# Side-chain changes in a minibinder against an XRE family transcriptional regulator

Target, an XRE family transcriptional regulator from Alteromonadaceae (possibly one domain of it): MIHSTYPPSVVIKAFTWAYQEVGLNQAEAADLLGVSETSLSQTTLLGFEHGTTEYRRQLSFIRMYHLLIALSEGDSASMQTWFQQYQSEIKTTPKNLCFTSDGIERVTDYLRELKQTVELRPSLSHLRSANANSTARVVTH

Starting binder, 64 residues: PTFALALLEPENEEKLLDAGLEAMAKWFKSGGKITDQEAHVEVYKEYFPQFSEEEIREFFRGYQ

In silico complex, binder last:
Amino acid sequence: MIHSTYPPSVVIKAFTWAYQEVGLNQAEAADLLGVSETSLSQTTLLGFEHGTTEYRRQLSFIRMYHLLIALSEGDSASMQTWFQQYQSEIKTTPKNLCFTSDGIERVTDYLRELKQTVELRPSLSHLRSANANSTARVVTH
Amino acid sequence: PTFALALLEPENEEKLLDAGLEAMAKWFKSGGKITDQEAHVEVYKEYFPQFSEEEIREFFRGYQ
């Protein structure tokens, strides 16, 4: 239902917004999809067709982004910091994990785990607490 | 419970994806007549009627 009802042109625009919001550039976004930057730049209006790996990865990334921005309470700076910081529970940065074949789904699962922690901690902001507890900027990996 | 926390419920994940994609489609179709914030507010009001427009606007305050 959800995946089959959205034209590629809408999905590429949502993906472009999402990757810019987390602080990726076009070259990085192309790497995330497994395509060349030229290929991505040529599809920014029409998108990738249904059933392609690129289309499915875009939807997975958009889903991850929505969980992330919700946990950040709409705060893009906290979201970008979290996305680019080493997270001990996944032993890498969420950004680096997203470049692996199932990494977007693994980051999404980690965000669901963080959500559970937030629901058990009535006084603290979820992502700011996670960012404060992590070793900053991958100093230790 | 805040609007942000309600969005994180597992049963809302598909609604959240749908609302986000629909808001982006609305924003794009407007050709600049509305902001991305306004498109998101209008769509999310429909998907999450239990929350006030003010609560939803506060969540999207950085979308300009």
């Amino acid at each position: 239902m959800i995946h089959s009802t959205y034209p590629p042109s809408v999905v590429i625009k949502a993906f472009t917004w999402a990757y810019q919001e987390v602080g990726l550039n076009q070259a990085e976004a192309a790497d995330l999809l497994g395509v060349s930057e030229t290929s991505l730049s040529q599809t920014t209006l029409l998108g990738f067709e249904h059933g392609t790996t690129e289309y499915r990865r875009q939807l997975s990334f958009i889903r991850m982004y929505h969980l992330l921005i919700a946990l950040s309470e709409g705060d893009s700076a906290s979201m970008q910091t979290w996305f680019q910081q080493y997270q001990s529970e996944i032993k890498t940065t969420p950004k680096n994990l997203c470049f692996t074949s199932d990494g977007i789904e693994r980051v999404t699962d980690y965000l669901r785990e963080l959500k559970q922690t937030v629901e058990l901690r009535p006084s603290l902001s979820h992502l700011r607490s996670a960012n404060a507890n992590s070793t900053a900027r991958v100093v230790t990996h | 419970p805040t609007f942000a926390l309600a969005l994180l419920e597992p049963e809302n994940e598909e609604k959240l994806l749908d609302a986000g994609l629909e808001a982006m489609a609305k924003w794009f179709k407007s050709g600049g007549k509305i902001t991305d914030q306004e498109a998101h507010v209008e769509v999310y009001k429909e998907y999450f009627p239990q929350f006030s427009e003010e609560e939803i606007r506060e969540f999207f305050r950085g979308y300009q």

The largely helical site comprised three stretches of the target: Ser4 to Glu21, Leu59 to Asp75, and Arg112 to Glu119. The binder's second helix supplied most of the contacting residues. All structures and outcomes described here were predicted computationally, and none was tested by experiment. Each step was made on the best design so far, called the baseline, and compared with it.

## 1. Glu22 to Tyr

Binder Glu22, in helix 2, had no steady contact with the target. With tyrosine in its place the design ranked about the same, and the baseline stood. The ring found no steady partner either, which probably explains the indifference.

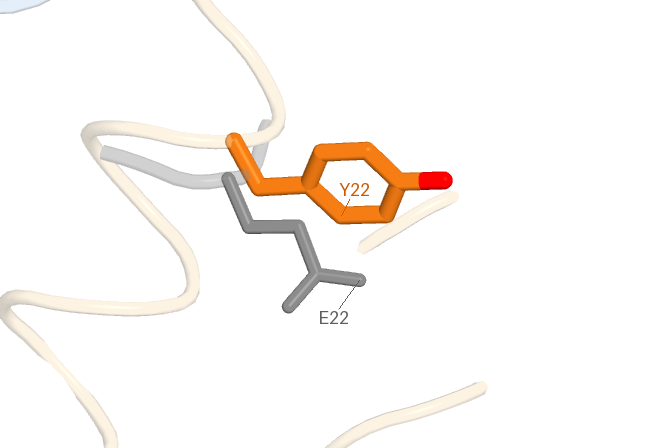
Binder Glu22 (gray) changed to Tyr (orange), with no target residue (blue in other close-ups) near enough to be drawn. Dashes in these pictures mark polar contacts in a single prediction; a bond that most other predictions lack is treated as absent in the text.

## 2. Leu21 to Lys

The neighboring binder residue, Leu21, lay against target Tyr6 and Ile62. The lysine variant ranked lower and was set aside. It could not be placed on the target with confidence, so its contacts were unknown, but a charge plausibly suited this nonpolar patch poorly.

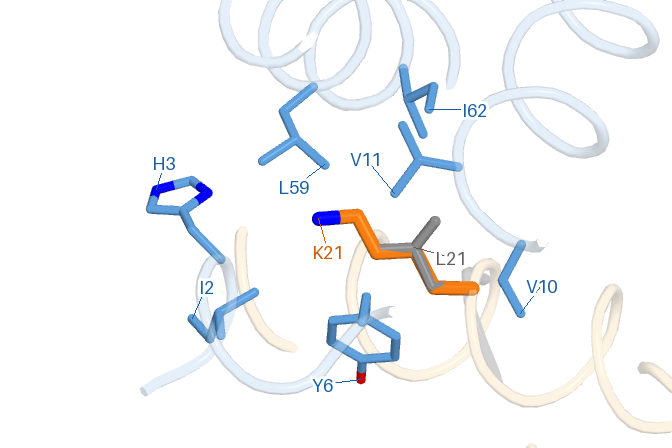
Leu21 to Lys, overlaid on the baseline's pose, with target Ile2, Tyr6, Val10, Val11, Leu59 and Ile62.

## 3. Asp36 to Leu

Asp36, in binder helix 3, rested on target Trp17. Changing it to leucine was predicted to stabilize the complex greatly, and the variant became the baseline.

Leu36 met the same tryptophan, so the gain probably came from covering an aromatic ring with hydrocarbon instead of a carboxylate, which is costly to remove from water. Elsewhere, binder Glu9 formed a salt bridge with target Lys115, binder Met24 reached target Lys13, and binder Arg61 hydrogen-bonded to the backbone of target Glu73. The backbone of binder Leu8 lost its hydrogen bond to Lys115.

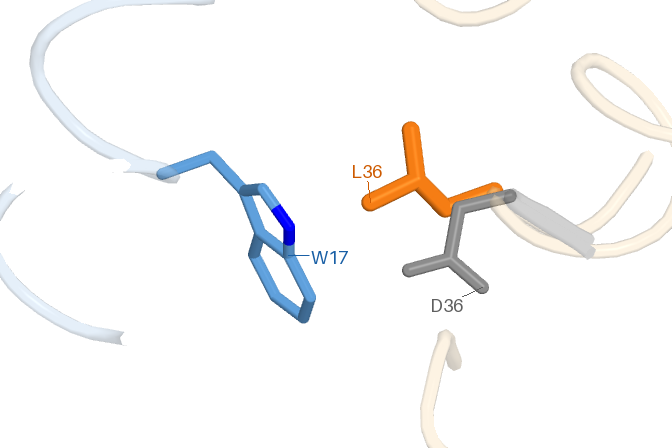
Asp36 to Leu, beside target Trp17.

## 4. Leu5 to Gln

Leu5, in binder helix 1, only grazed target Glu119. Glutamine left the ranking essentially unchanged, and the baseline was retained. The new side chain made no steady contact, suggesting that this position contributed little to the interface.

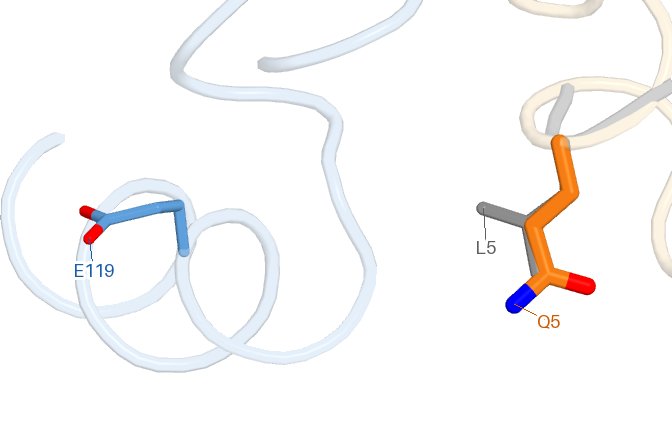
Leu5 to Gln, near target Glu119.

## 5. Glu9 to Trp

Glu9, in the loop after binder helix 1, formed a salt bridge with target Lys115. With tryptophan there, the design was predicted to bind more weakly and was dropped. The indole merely brushed Lys115, and binder Leu8 lost contact with target Leu67. Lys115 instead paired with binder Glu13 and the Leu8 backbone, which apparently did not make up for these losses.

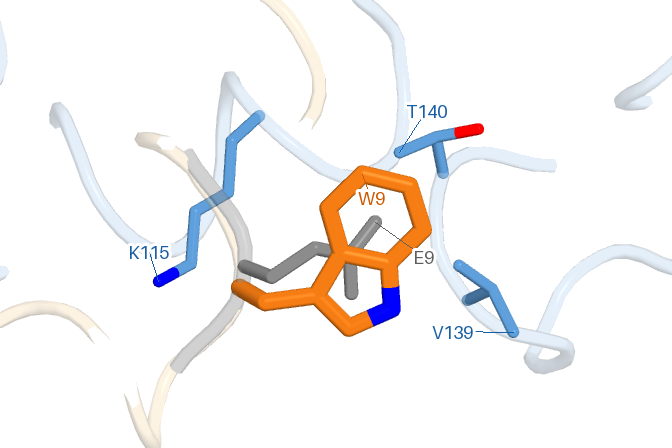
Glu9 to Trp, with target Lys115, Val139 and Thr140.

## 6. Ala4 to Leu

Binder Ala4, in helix 1, sat against target Glu73. Leucine made the design less likely to bind, by the model, and was not kept. It touched target Ala70 as well as Glu73, but binder Leu8 left target Leu67 and the salt bridge from binder Glu9 disappeared. The extra bulk may have nudged helix 1 out of a better position.

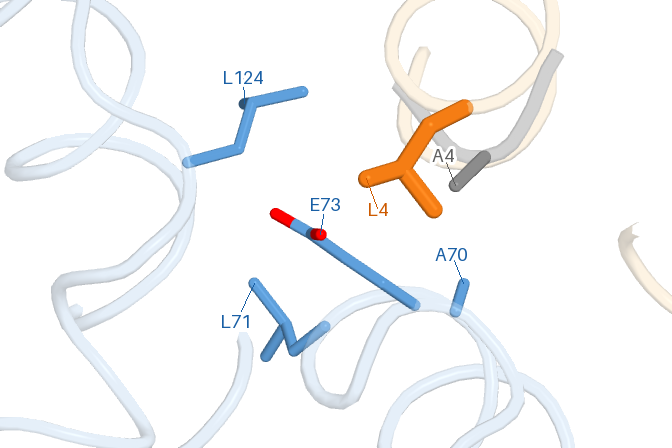
Ala4 to Leu, with target Ala70, Leu71, Glu73 and Leu124.

## 7. Phe59 to Gln

Phe59, in binder helix 4, covered target Ile69, Ala70, Glu73 and Gly74. The glutamine variant ranked lower, leaving the baseline in place. Gln59 hydrogen-bonded to the Ile69 backbone but packed against Glu73 alone, and binder Tyr63 lost a hydrogen bond to target Trp17. A new polar bond seemed a poor exchange for the ring's broad coverage.

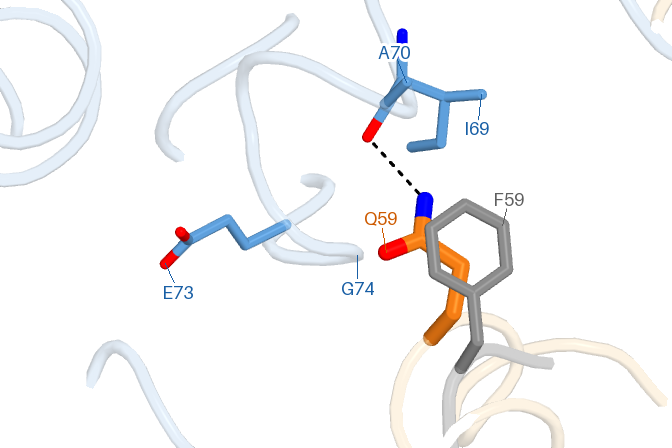
Phe59 to Gln, with target Ile69, Ala70, Glu73 and Gly74.

## 8. Tyr63 to Phe

Tyr63, in the binder's C-terminal loop, leaned on target Trp17 and hydrogen-bonded to both that residue and target Tyr65. Phenylalanine, which lacks only the hydroxyl, was predicted to destabilize the complex severely and was rejected. Both bonds and the packing on Trp17 were gone, leaving faint contact with target Tyr65 and Ile69. The distant salt bridge from binder Glu9 was also lost. The hydroxyl probably anchored the ring, and perhaps the wider pose.

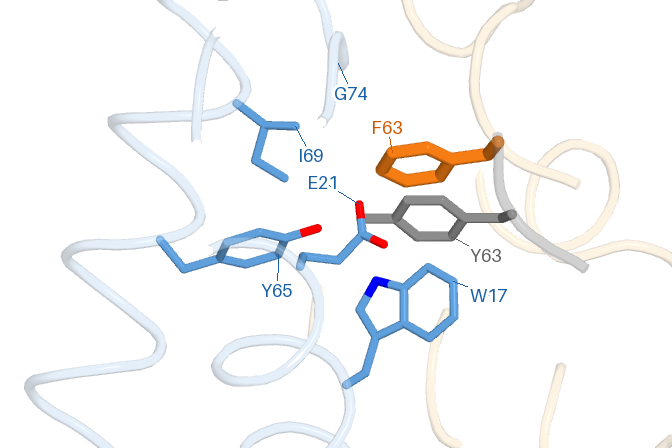
Tyr63 to Phe, with target Trp17, Glu21, Tyr65, Ile69 and Gly74.

## 9. Leu21 to Val and Gly62 to Trp

In this baseline, binder Leu21 contacted target Tyr6 and Val10, while binder Gly62, in the terminal loop, skimmed target Trp17. The double change ranked far lower and was discarded. Val21 held only Tyr6, and Trp62 lightly touched target Gly74 and Asp75. Valine's shorter reach or the loss of glycine's backbone freedom could have been responsible, but neither change was tried alone.

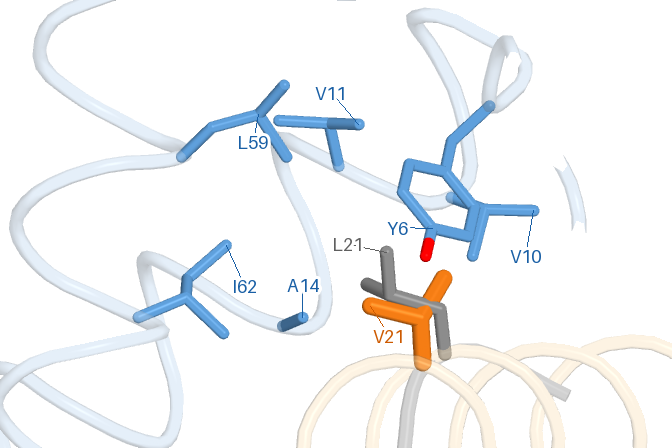
Leu21 to Val, with target Tyr6, Val10, Val11, Ala14, Leu59 and Ile62.

## 10. Arg61 to Ser

Binder Arg61, in the same loop, hydrogen-bonded to the backbone of target Glu73. Predicted binding was much weaker with serine, so arginine stayed. Ser61 had no steady partner, binder Phe59 lost target Gly74, and binder Glu9 lost its salt bridge. Serine was probably too short to tether this end of the binder to the target loop.

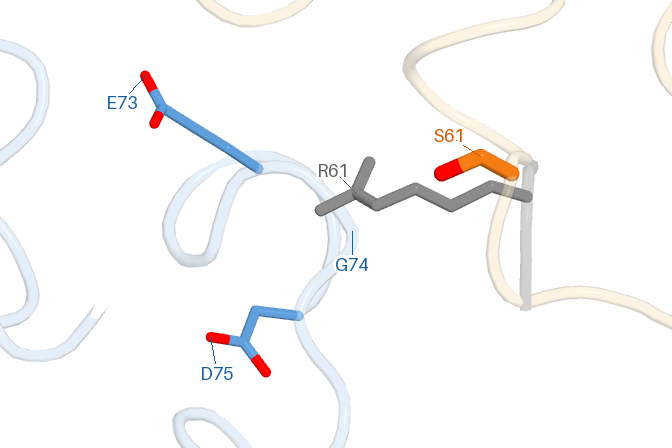
Arg61 to Ser, with target Glu73, Gly74 and Asp75.

## 11. Leu5 to Gln and Phe28 to Met

Binder Leu5 made glancing contact with target Glu119, and Phe28, in binder helix 2, lay on target Lys13. Together the changes ranked higher, and both entered the baseline.

Gln5 again had no steady contact, whereas Met28 spread across target Ser9, Val10 and Lys13, and binder Trp27 also reached Lys13. Because Leu5 to Gln alone had been neutral in step 4, methionine was the likelier source of the gain. Its flexible chain may have followed the target helix more closely than a rigid ring could.

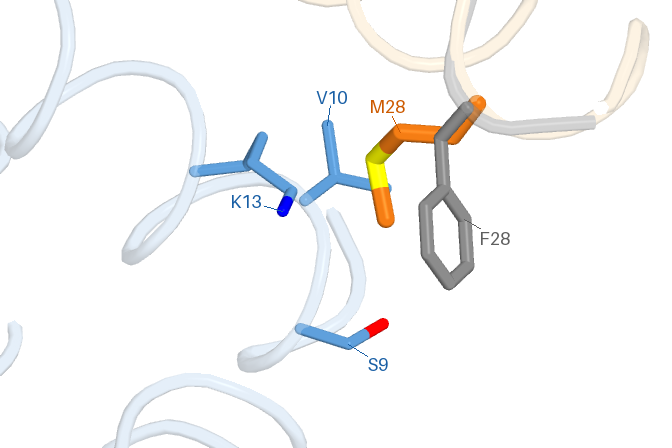
Phe28 to Met, with target Ser9, Val10 and Lys13.

## 12. Leu8 to Tyr and Glu22 to Asp

Leu8, in binder helix 1, nestled among target Leu67, Ala70, Leu71 and Lys115, and binder Glu22 now touched target Ile2. By the model, this variant was less likely to bind, and neither change was carried forward. Tyr8 lost Leu67, binder Leu7 lost Ala70, and Asp22 only brushed target Tyr6. Tyrosine may have fitted the mostly aliphatic patch poorly, although its effect was not separated from that of aspartate.

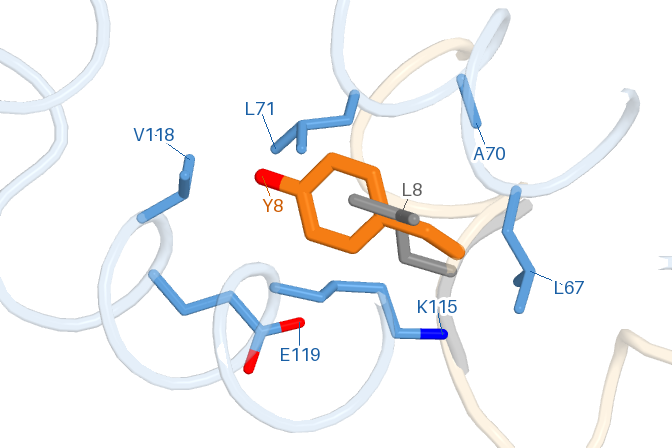
Leu8 to Tyr, with target Leu67, Ala70, Leu71, Lys115, Val118 and Glu119.

## 13. Glu22 to Ile

Binder Glu22, still against target Ile2, was changed to isoleucine. Predicted binding was about the same, and the baseline remained. Ile22 made no steady contact, so the contact with Ile2 appeared dispensable.

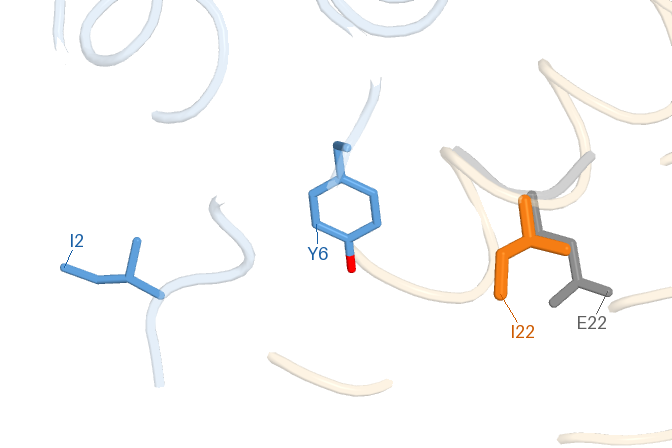
Glu22 to Ile, with target Ile2 and Tyr6.

## 14. Leu16 to Asn

Leu16, in binder helix 2, rested against target His66. The asparagine variant was predicted to bind more tightly and became the baseline. Asn16 kept the His66 contact, while binder Arg61 gained packing with target Gly74 and binder Tyr63 lost it with target Ile69. A small amide may be a better neighbor for the polar imidazole, but no new hydrogen bond appeared, and the contacts did not clearly explain the gain.

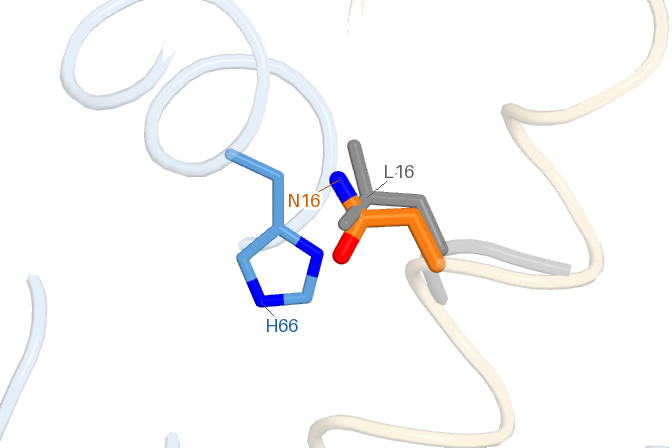
Leu16 to Asn, beside target His66.

## 15. Met24 to Gln

Binder Met24, in helix 2, spanned target Val10, Lys13, Ala14 and Trp17. Glutamine ranked level with the baseline and was not adopted. Gln24 kept only Ala14 and binder Trp27 lost Lys13, although binder Leu21 gained target Val11. The contacts left it unclear why so much lost packing cost so little.

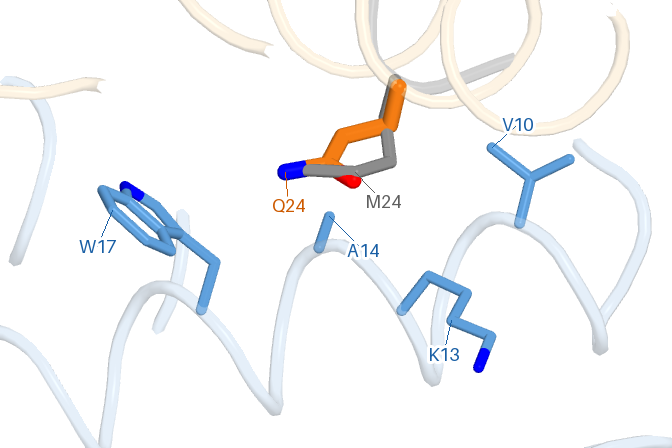
Met24 to Gln, with target Val10, Lys13, Ala14 and Trp17.

## 16. Asp18 to Ala

Asp18, in binder helix 2, lay against target Tyr6 and hydrogen-bonded to it. Alanine made no appreciable difference to the predicted stability of the complex, and aspartate was retained. Ala18 only grazed target Ile2 and Tyr6. The hydrogen bond may have been worth little because water could replace it.

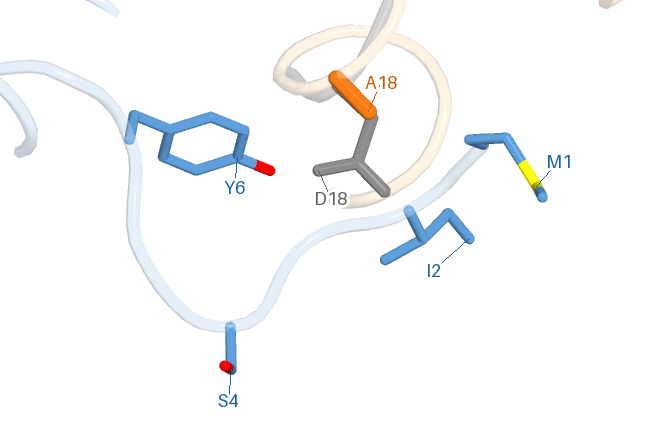
Asp18 to Ala, with target Met1, Ile2, Ser4 and Tyr6.

## The best design and what the predictions favored

The best design came from step 14: PTFAQALLEPENEEKNLDAGLEAMAKWMKSGGKITLQEAHVEVYKEYFPQFSEEEIREFFRGYQ

It carried Leu5 to Gln, Leu16 to Asn, Phe28 to Met and Asp36 to Leu. It ranked far higher than the start, and its interface was predicted with confidence.

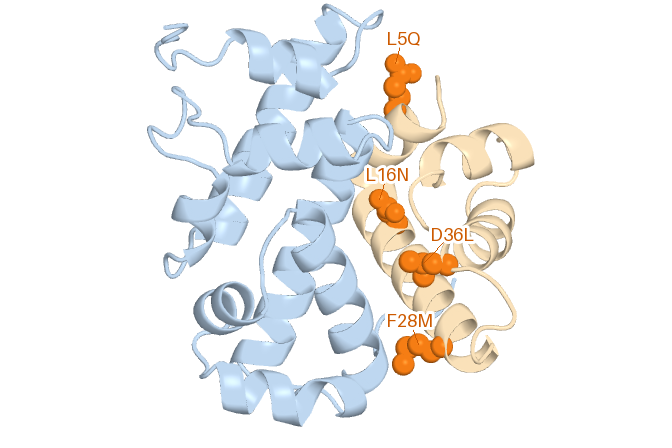
The final complex, with the target in pale blue, the binder in pale orange and side chains that differ from the start as orange spheres.

The predictions most strongly favored three binder residues: nonpolar Leu36 on target Trp17, Tyr63 with its hydroxyl bonded to target Tyr65, and the long Arg61 reaching the backbone of target Glu73. They also favored an aromatic ring at binder position 59 over target Ile69 and Ala70, glutamate at position 9 opposite target Lys115, and asparagine at position 16 beside target His66. Near target Val10, they preferred leucine at binder position 21 and probably methionine at 28. Binder positions 5, 18, 22 and 24 tolerated the single changes tried, even where contacts were lost.

In the binder, the predictions argued against lysine at 21, aspartate at 36, added bulk at 4 or 9, and removal of the hydrogen-bonding groups of Arg61 and Tyr63. Keeping Leu8 and Gly62 also appeared prudent, although that evidence came only from paired changes.